A helical minibinder against a Burkholderiaceae aldoketomutase

The binder covers a patch of this Burkholderiaceae aldoketomutase formed by two helices, the loops that follow them and a nearby strand. Much of the surface is polar or charged, with a small hydrophobic area where two leucines flank a glycine.

Target sequence: MSKFLHLMIRVESLDRSIAFYQNAFGMRESHRLDFDTFTLVYLRDPESGAEIELTLNKGTTTPYTHGTGYGHVAFAVDDIEAFRDRLLSLGLQPGDLKSLTHNGAIAARFFFITDPDGYKIEVLSREGHYV

Starting binder, 76 residues: GMSPEDRRYARRLTGSDELLMELYEEALRKVGDPDAAEAEVRESFAETALAASGEELARRVARVLRLYFEELRRRQ

Predicted complex (target, then binder):
Amino acid sequence: MSKFLHLMIRVESLDRSIAFYQNAFGMRESHRLDFDTFTLVYLRDPESGAEIELTLNKGTTTPYTHGTGYGHVAFAVDDIEAFRDRLLSLGLQPGDLKSLTHNGAIAARFFFITDPDGYKIEVLSREGHYV
Amino acid sequence: GMSPEDRRYARRLTGSDELLMELYEEALRKVGDPDAAEAEVRESFAETALAASGEELARRVARVLRLYFEELRRRQ
Repeated sequence: MSKFLHLMIRVESLDRSIAFYQNAFGMRESHRLDFDTFTLVYLRDPESGAEIELTLNKGTTTPYTHGTGYGHVAFAVDDIEAFRDRLLSLGLQPGDLKSLTHNGAIAARFFFITDPDGYKIEVLSREGHYV
Repeated sequence: GMSPEDRRYARRLTGSDELLMELYEEALRKVGDPDAAEAEVRESFAETALAASGEELARRVARVLRLYFEELRRRQ
């Protein structure tokens, strides 16, 4: 038996990323490990217990590239229109609210937003499969 | 006091008073001082606004949340 724990991303600023995930998505810092050349911070989703692991490599001065194969992480939200409005209030730039159709039926309602380091995040309405 | 526009903005910005108070209580456990805990929460929201949009929005967020915390204290 296994358990999914976390996704790791490399970030340019711990404080900036912690504030973003806490204020936008309600994640909370759950653990921190400070090493000579890097620091790890874990942000936990209070509902699922899953985490994002933030890695700060000390001394890095250039932005990371994400390659052609990176996708996104996703969050489900109860009132997606109100959630989107709240992100706008924070000065963030969420994309347009869209629907994904499969076999003539709406399969998902969603928008994307980018975190402070450029990582894509999908925000989905909590309905159907995305609960 | 808070203008109706600023109050609507504060409610939208925070999502819920329950979440805002949870963040405040967590900060309070770390720093032990109510004023410092409120400041930490305000500065966290202001940091997100600063990174996303700039100093003008960050200052608005900080001001509005300071006023909103004052309003919440009066209601207890």

Every structure and every effect on binding described here is predicted by computation, and none has been measured.

In the starting model, the binder's first helix lies against target D85, S89 and L90. Its second helix faces target Q22 and R28, and its third runs from target R16, A19 and N23 across to L90, G91 and L92. Each step alters the best design so far, called the template, and is judged against it. All changes are in the binder.

Step 1. G15D and E47D go in together. G15, in a loop, grazes target R86, while E47 on the third helix rests against target R16 and A19. Predicted affinity decreases sharply, and the starting design remains the template. The variant cannot be placed reliably on the target. Aspartate may be too short to stand in for E47, or the loop may need glycine's flexibility, but the pair does not separate these possibilities.

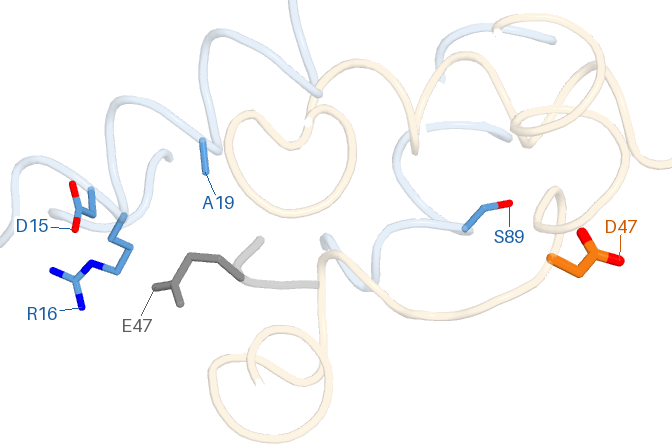
E47D, overlaid on the template's pose near target R16 and A19, with the old side chain gray, the new one orange and target residues blue. Only one of the repeated predictions is pictured each time, with dashes for its possible hydrogen bonds; some don't hold up in repeat predictions, and the text doesn't count them.

Step 2. A52L enlarges a third-helix alanine that sits against the target loop at G91 and L92. The variant is predicted to bind more weakly and is set aside. The leucine reaches target F20, L92 and P116, but binder E47 loses target R16 and A19, and binder T48 loses target L92. The extra bulk probably props the helix away from the surface, so that new contacts come at the expense of those along the preceding turns.

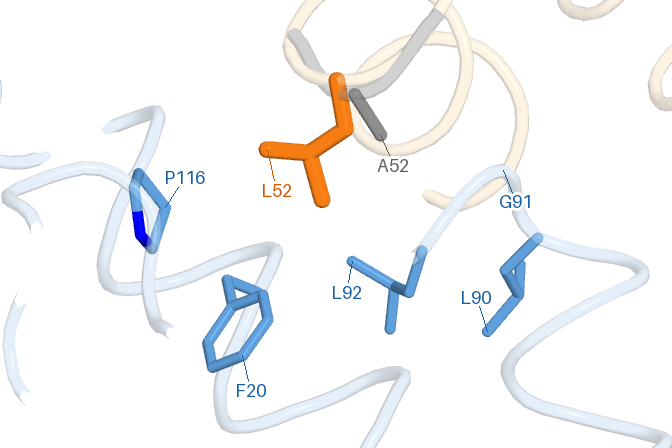
A52L beside target F20, G91, L92 and P116.

Step 3. T14V removes a hydroxyl from a first-helix residue that just brushes target R86, and E56A removes a fourth-helix charge with no lasting target contact. Predicted affinity is essentially unchanged, and neither change is kept. V14 brushes R86 as before and A56 has no stable partner, which fits both positions being peripheral.

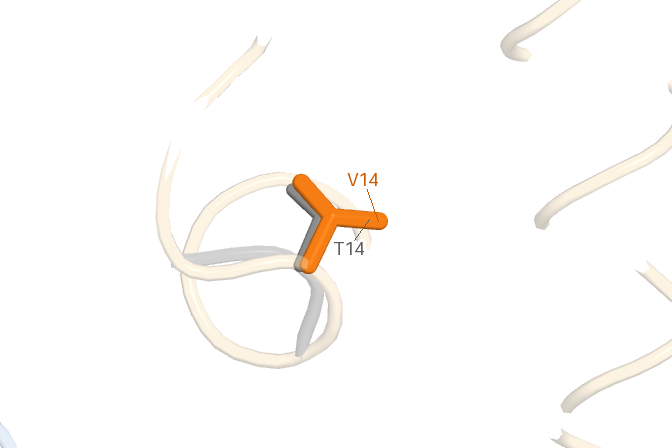
T14V, with no target residue near enough to be drawn.

Step 4. R12M replaces a first-helix arginine lying against target D85 and S89, while E55P alters a fourth-helix residue that makes no persistent contact. This design is predicted to bind more tightly and becomes the template. M12 retains the contact with S89 but not D85, P55 stays off the interface, and binder T48 loses target L90. Methionine may be easier to shield from water than arginine, and proline may steady the start of its helix, though this step alone cannot credit either.

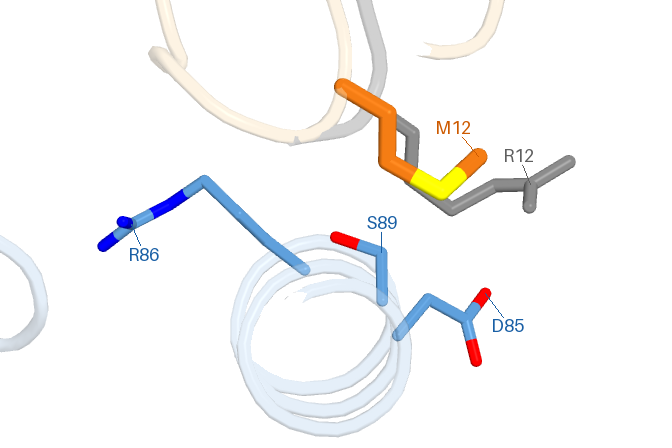
R12M beside target D85, R86 and S89.

Step 5. L19N puts an amide on the second helix, where the leucine only skims target R28. Predicted affinity increases, so N19 is carried forward. The asparagine forms a hydrogen bond with R28, and the likely gain is that a side chain doing little at the interface now has a definite partner.

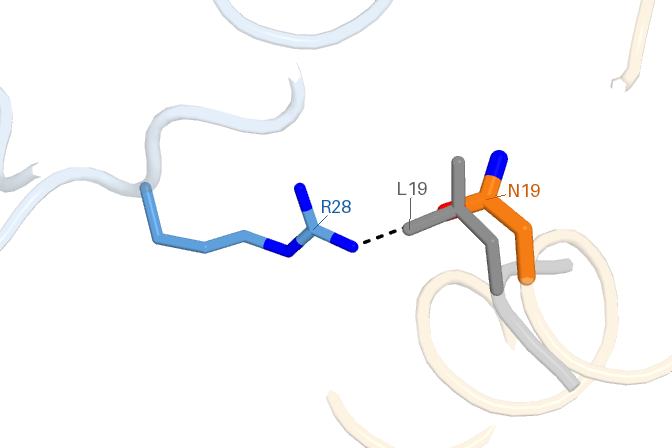
L19N next to target R28.

Step 6. M12R restores the original arginine in place of the methionine resting on target S89. The result is a decrease in predicted affinity, and M12 stays. The arginine does donate a hydrogen bond to S89, but this may not repay the cost of confining a long, charged side chain and stripping away some of its water. As a single change, it shows that methionine is preferred to arginine here with P55 held constant.

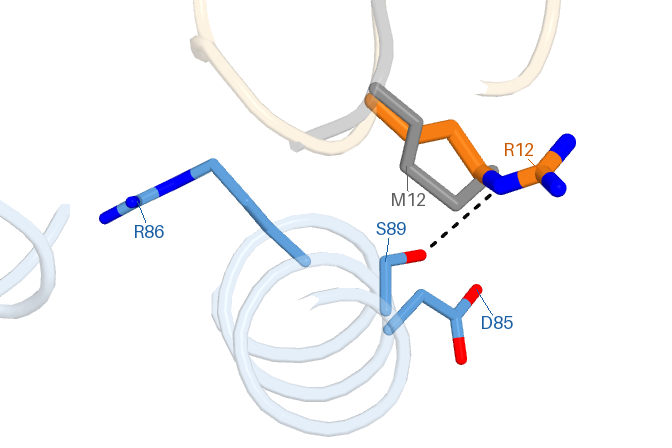
M12R with target D85, R86 and S89.

Step 7. M12R is now paired with L13V, at neighbouring positions that contact target S89 and L90 respectively. The pair is predicted to bind more weakly and is dropped. R12 leans on S89 and hydrogen-bonds to it, and V13 meets both S89 and L90, but binder F45 loses its contact with L90. Since the arginine is unfavorable by itself, the valine's share is unclear.

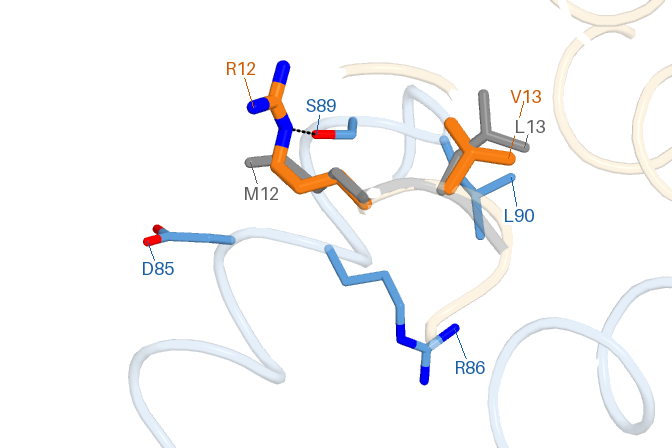
L13V and M12R facing target D85, R86, S89 and L90.

Step 8. L57T changes a fourth-helix leucine that makes only glancing contact with target L90 and G91. Predicted affinity decreases greatly, and the template keeps its leucine. T57 just reaches G91, and the interface shifts around it. Binder A52 gives up its packing against G91 while its backbone hydrogen-bonds to target Q93, binder S53 bonds to the G91 backbone, and binder M12 picks up target R86. These contacts do not readily explain so large a loss. L57 may support the binder's own helical packing, which a smaller, polar, beta-branched threonine would do poorly.

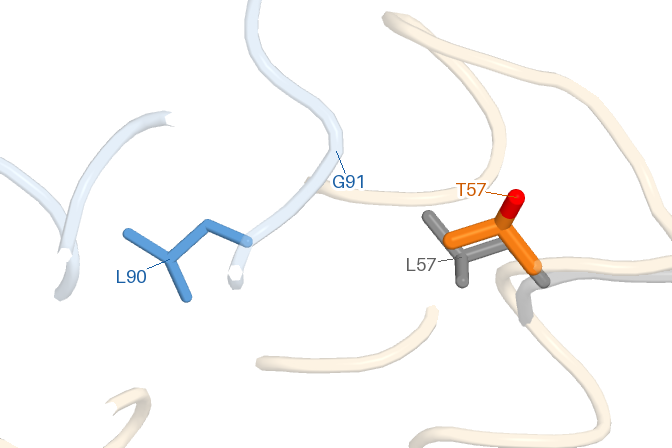
L57T near target L90 and G91.

Step 9. M12R comes with N19F, replacing the methionine on target S89 and the asparagine bonded to target R28. The variant is predicted to bind about as tightly as the template, which stays in place. R12 again hydrogen-bonds to S89, and F19 lies against target Q22 and G26. This design differs from that of step 6 only at position 19, so the phenylalanine appears to offset the cost of the arginine.

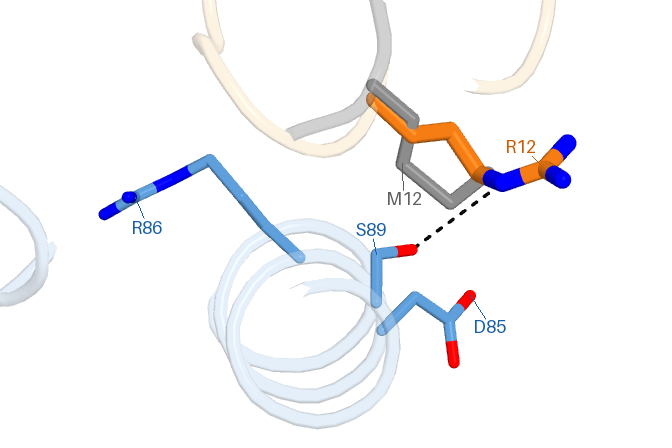
M12R alongside target D85, R86 and S89.

Step 10. L23E and F45D exchange hydrophobic side chains for acids. Binder L23 lies against target Q22 and R28, and binder F45 spans target N23 and L90. The variant is predicted to bind far more weakly and is discarded. No dependable arrangement of the complex emerges. Losing nonpolar packing while pushing carboxylates into the interface is a plausible cause, though either change could dominate.

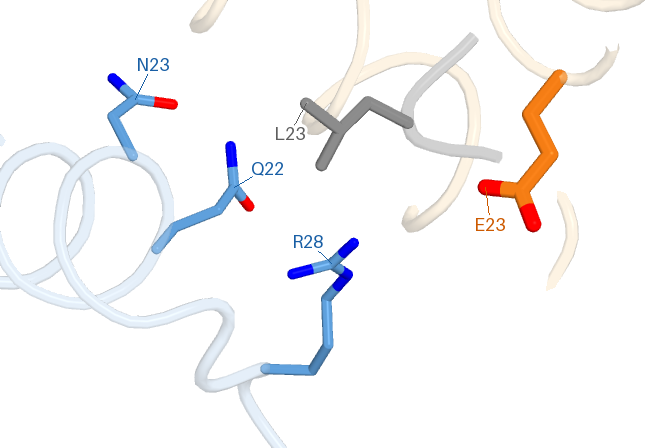
L23E, overlaid on the template's pose, with target Q22, N23 and R28.

Step 11. M12W and A52L add bulk at the methionine touching target S89 and the alanine touching target G91 and L92. There is a large decrease in predicted affinity, and neither is adopted. The binder's position on the target becomes uncertain. A52L already carried a cost in step 2, and the rigid indole may add crowding, but tryptophan is not tested alone.

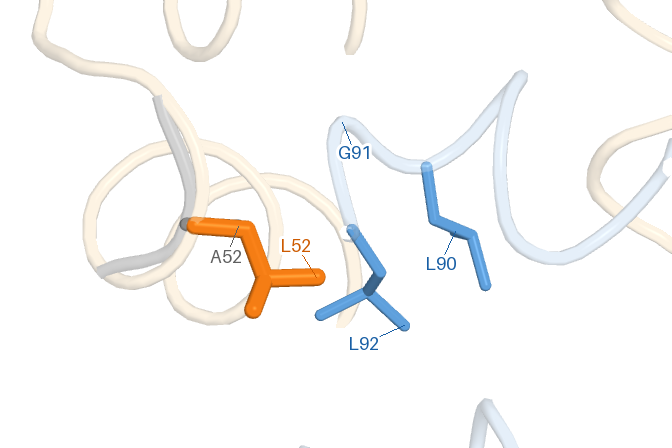
A52L, overlaid on the template's pose, with target L90, G91 and L92.

Step 12. The changes are Y9L and N19E. Y9 on the first helix covers target S89 and hydrogen-bonds to its backbone, while N19 bonds to target R28. Predicted affinity decreases steeply, leaving the template as it is. The modelled complex is too uncertain to read contacts from. Leucine cannot supply the tyrosine's hydrogen bond, whereas glutamate could in principle pair with R28, so Y9L is the more natural suspect, although it is not isolated.

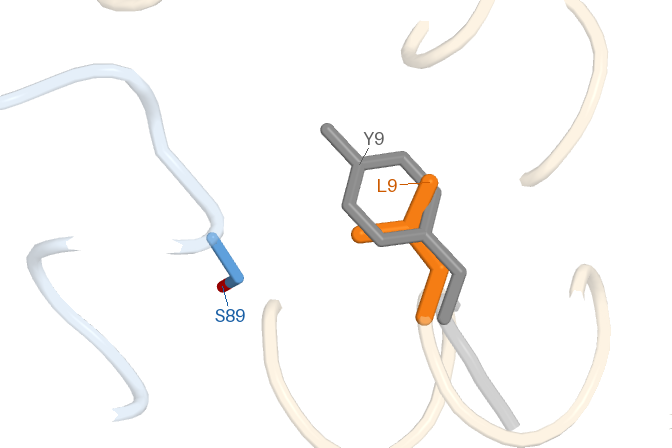
Y9L beside target S89.

Step 13. L13V shortens the leucine resting on target L90, and T14D puts an acid in place of the threonine at the fringe of target R86. This variant is predicted to bind much more weakly and is not kept. It finds no well-defined seat on the target, so there is no evidence of a salt bridge to R86. Valine and aspartate are both poor helix formers, and together they may loosen the end of the first helix.

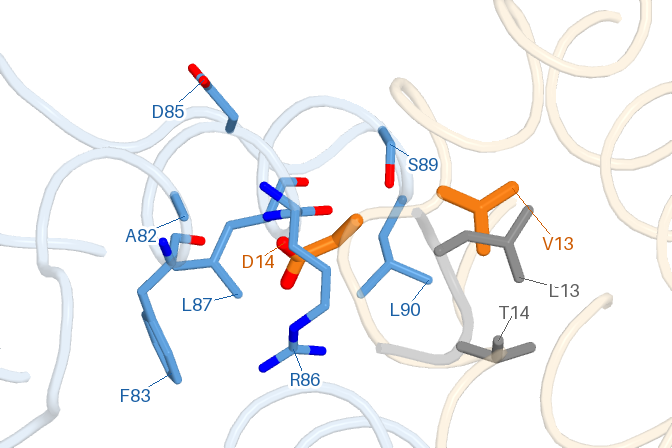
L13V and T14D, overlaid on the template's pose, near target D85, R86, S89 and L90.

Step 14. N19F is combined with S53A, replacing the asparagine bonded to target R28 and a third-helix serine that grazes target G91. The design is predicted to bind more tightly, and both changes enter the template. F19 gives up the hydrogen bond and settles against target G26, while A53 grazes G91 much as the serine did. Glycine leaves its backbone accessible, and a flat ring may cover it in a way that neither leucine nor asparagine does. Steps 6 and 9 support a contribution from F19, though alanine may also help by stabilizing its helix.

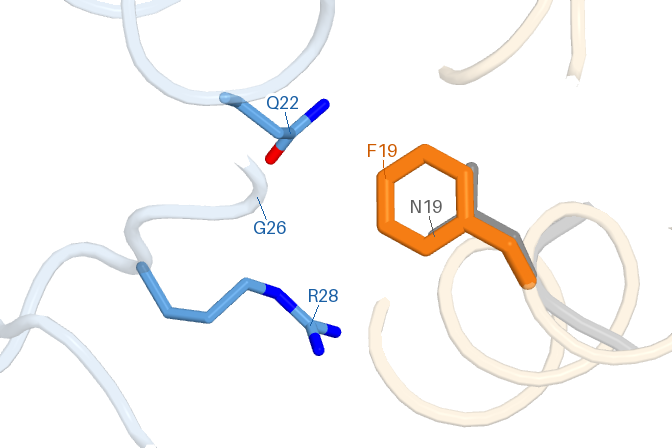
N19F among target Q22, G26 and R28.

Step 15. S44T and A52E both fall on the third helix. S44 hydrogen-bonds to target Q22 and N23, engaging N23 through its backbone too, and A52 sits on target G91 and L92. Predicted affinity decreases by a wide margin, and the template stands. The variant has no trustworthy binding geometry. Threonine's methyl group could disturb the serine's hydrogen bonds, and glutamate could be too large for the alanine's place.

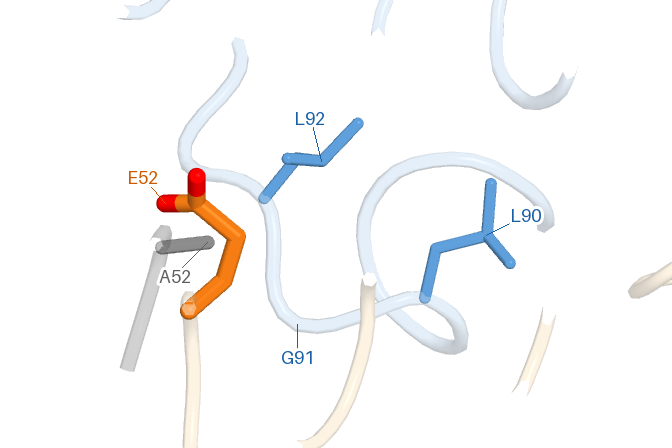
A52E beside target L90, G91 and L92.

Step 16. M12R is joined by F45A, changing the methionine on target S89 and removing the ring that contacts target N23 and L90. The variant is predicted to bind far more weakly, so both changes are left behind. R12 lies against target D85 and S89 and forms a salt bridge with D85, but A45 scarcely reaches the ring's former partners. Binder F19 gains target R86, while binder L23 loses target R28 and binder E47 loses target R16. Arginine alone was less costly in step 6, which suggests that the missing ring accounts for much of the loss.

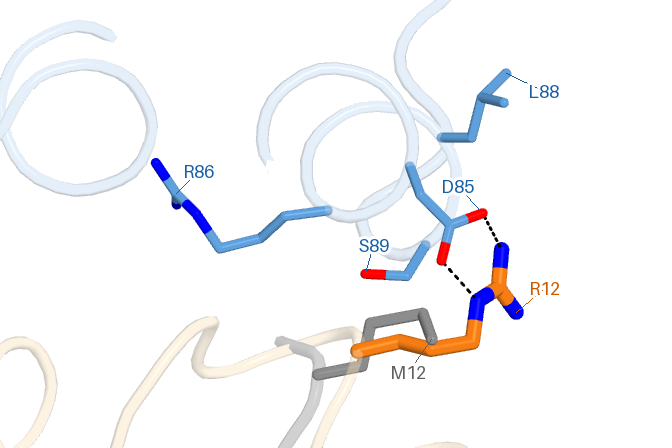
M12R with target D85, R86, L88 and S89.

Step 17. A52E is made by itself, at the alanine against target G91 and L92. Predicted affinity decreases sharply, and alanine is retained. E52 still touches L92, but binder T48 loses both that leucine and its hydrogen bond to target N23, and binder E47 loses target R16. As with leucine, a larger side chain seems to unseat the helix, here with the probable added cost of a charge beside a nonpolar surface. This change could account for step 15, leaving the effect of S44T unknown.

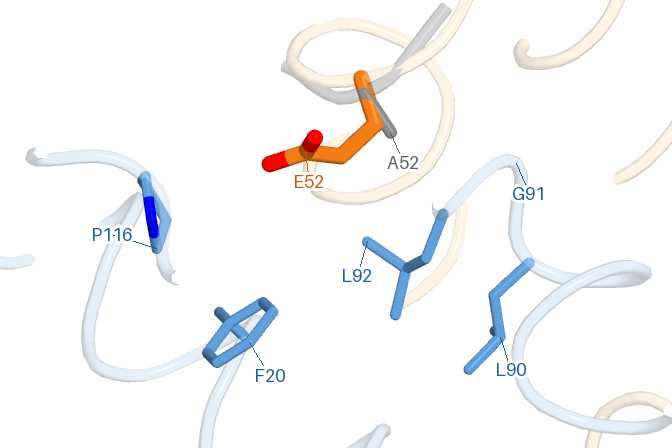
A52E near target F20, G91, L92 and P116.

The best design is the template from step 14. It carries R12M, L19F, S53A and E55P relative to the start, is predicted to bind far more tightly, and has a confidently modelled interface.

Final sequence: GMSPEDRRYARMLTGSDEFLMELYEEALRKVGDPDAAEAEVRESFAETALAAAGPELARRVARVLRLYFEELRRRQ

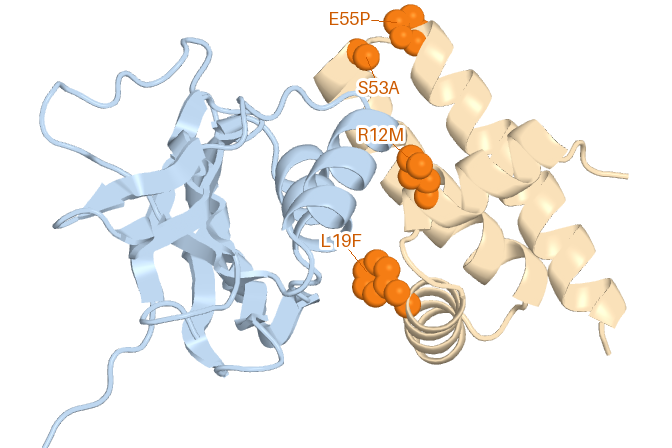
The whole final complex, with the target pale blue, the binder pale orange and the side chains that differ from the start shown as orange spheres.

The predictions favor a binder whose third helix lies close against this target. Small hydroxyl side chains at binder S44 and T48 hydrogen-bond to target N23, with S44 also reaching Q22 and T48 the backbone of A19. Binder F45 supplies a large hydrophobic face across target N23 and L90, and binder E47 and A51 rest on target R16. Position 52, facing target G91 and L92, does best as a small alanine.

On the first helix, the favored binder residues are Y9, bonded to the backbone of target S89, methionine in preference to arginine at 12, and L13 against target S89 and L90. On the second, they are an aromatic ring at 19 over target G26, L23 against target Q22 and R28, and E26 in a salt bridge with R28. Binder L57 is worth preserving despite its slight contact. The predictions argue against bulk or charge at 52 and, less directly because the changes came in pairs, against shrinking the side chains at 9, 13 and 45 or placing acids at 23 and 45. An added hydrogen bond or salt bridge is not expected to tighten binding if the surrounding packing is lost.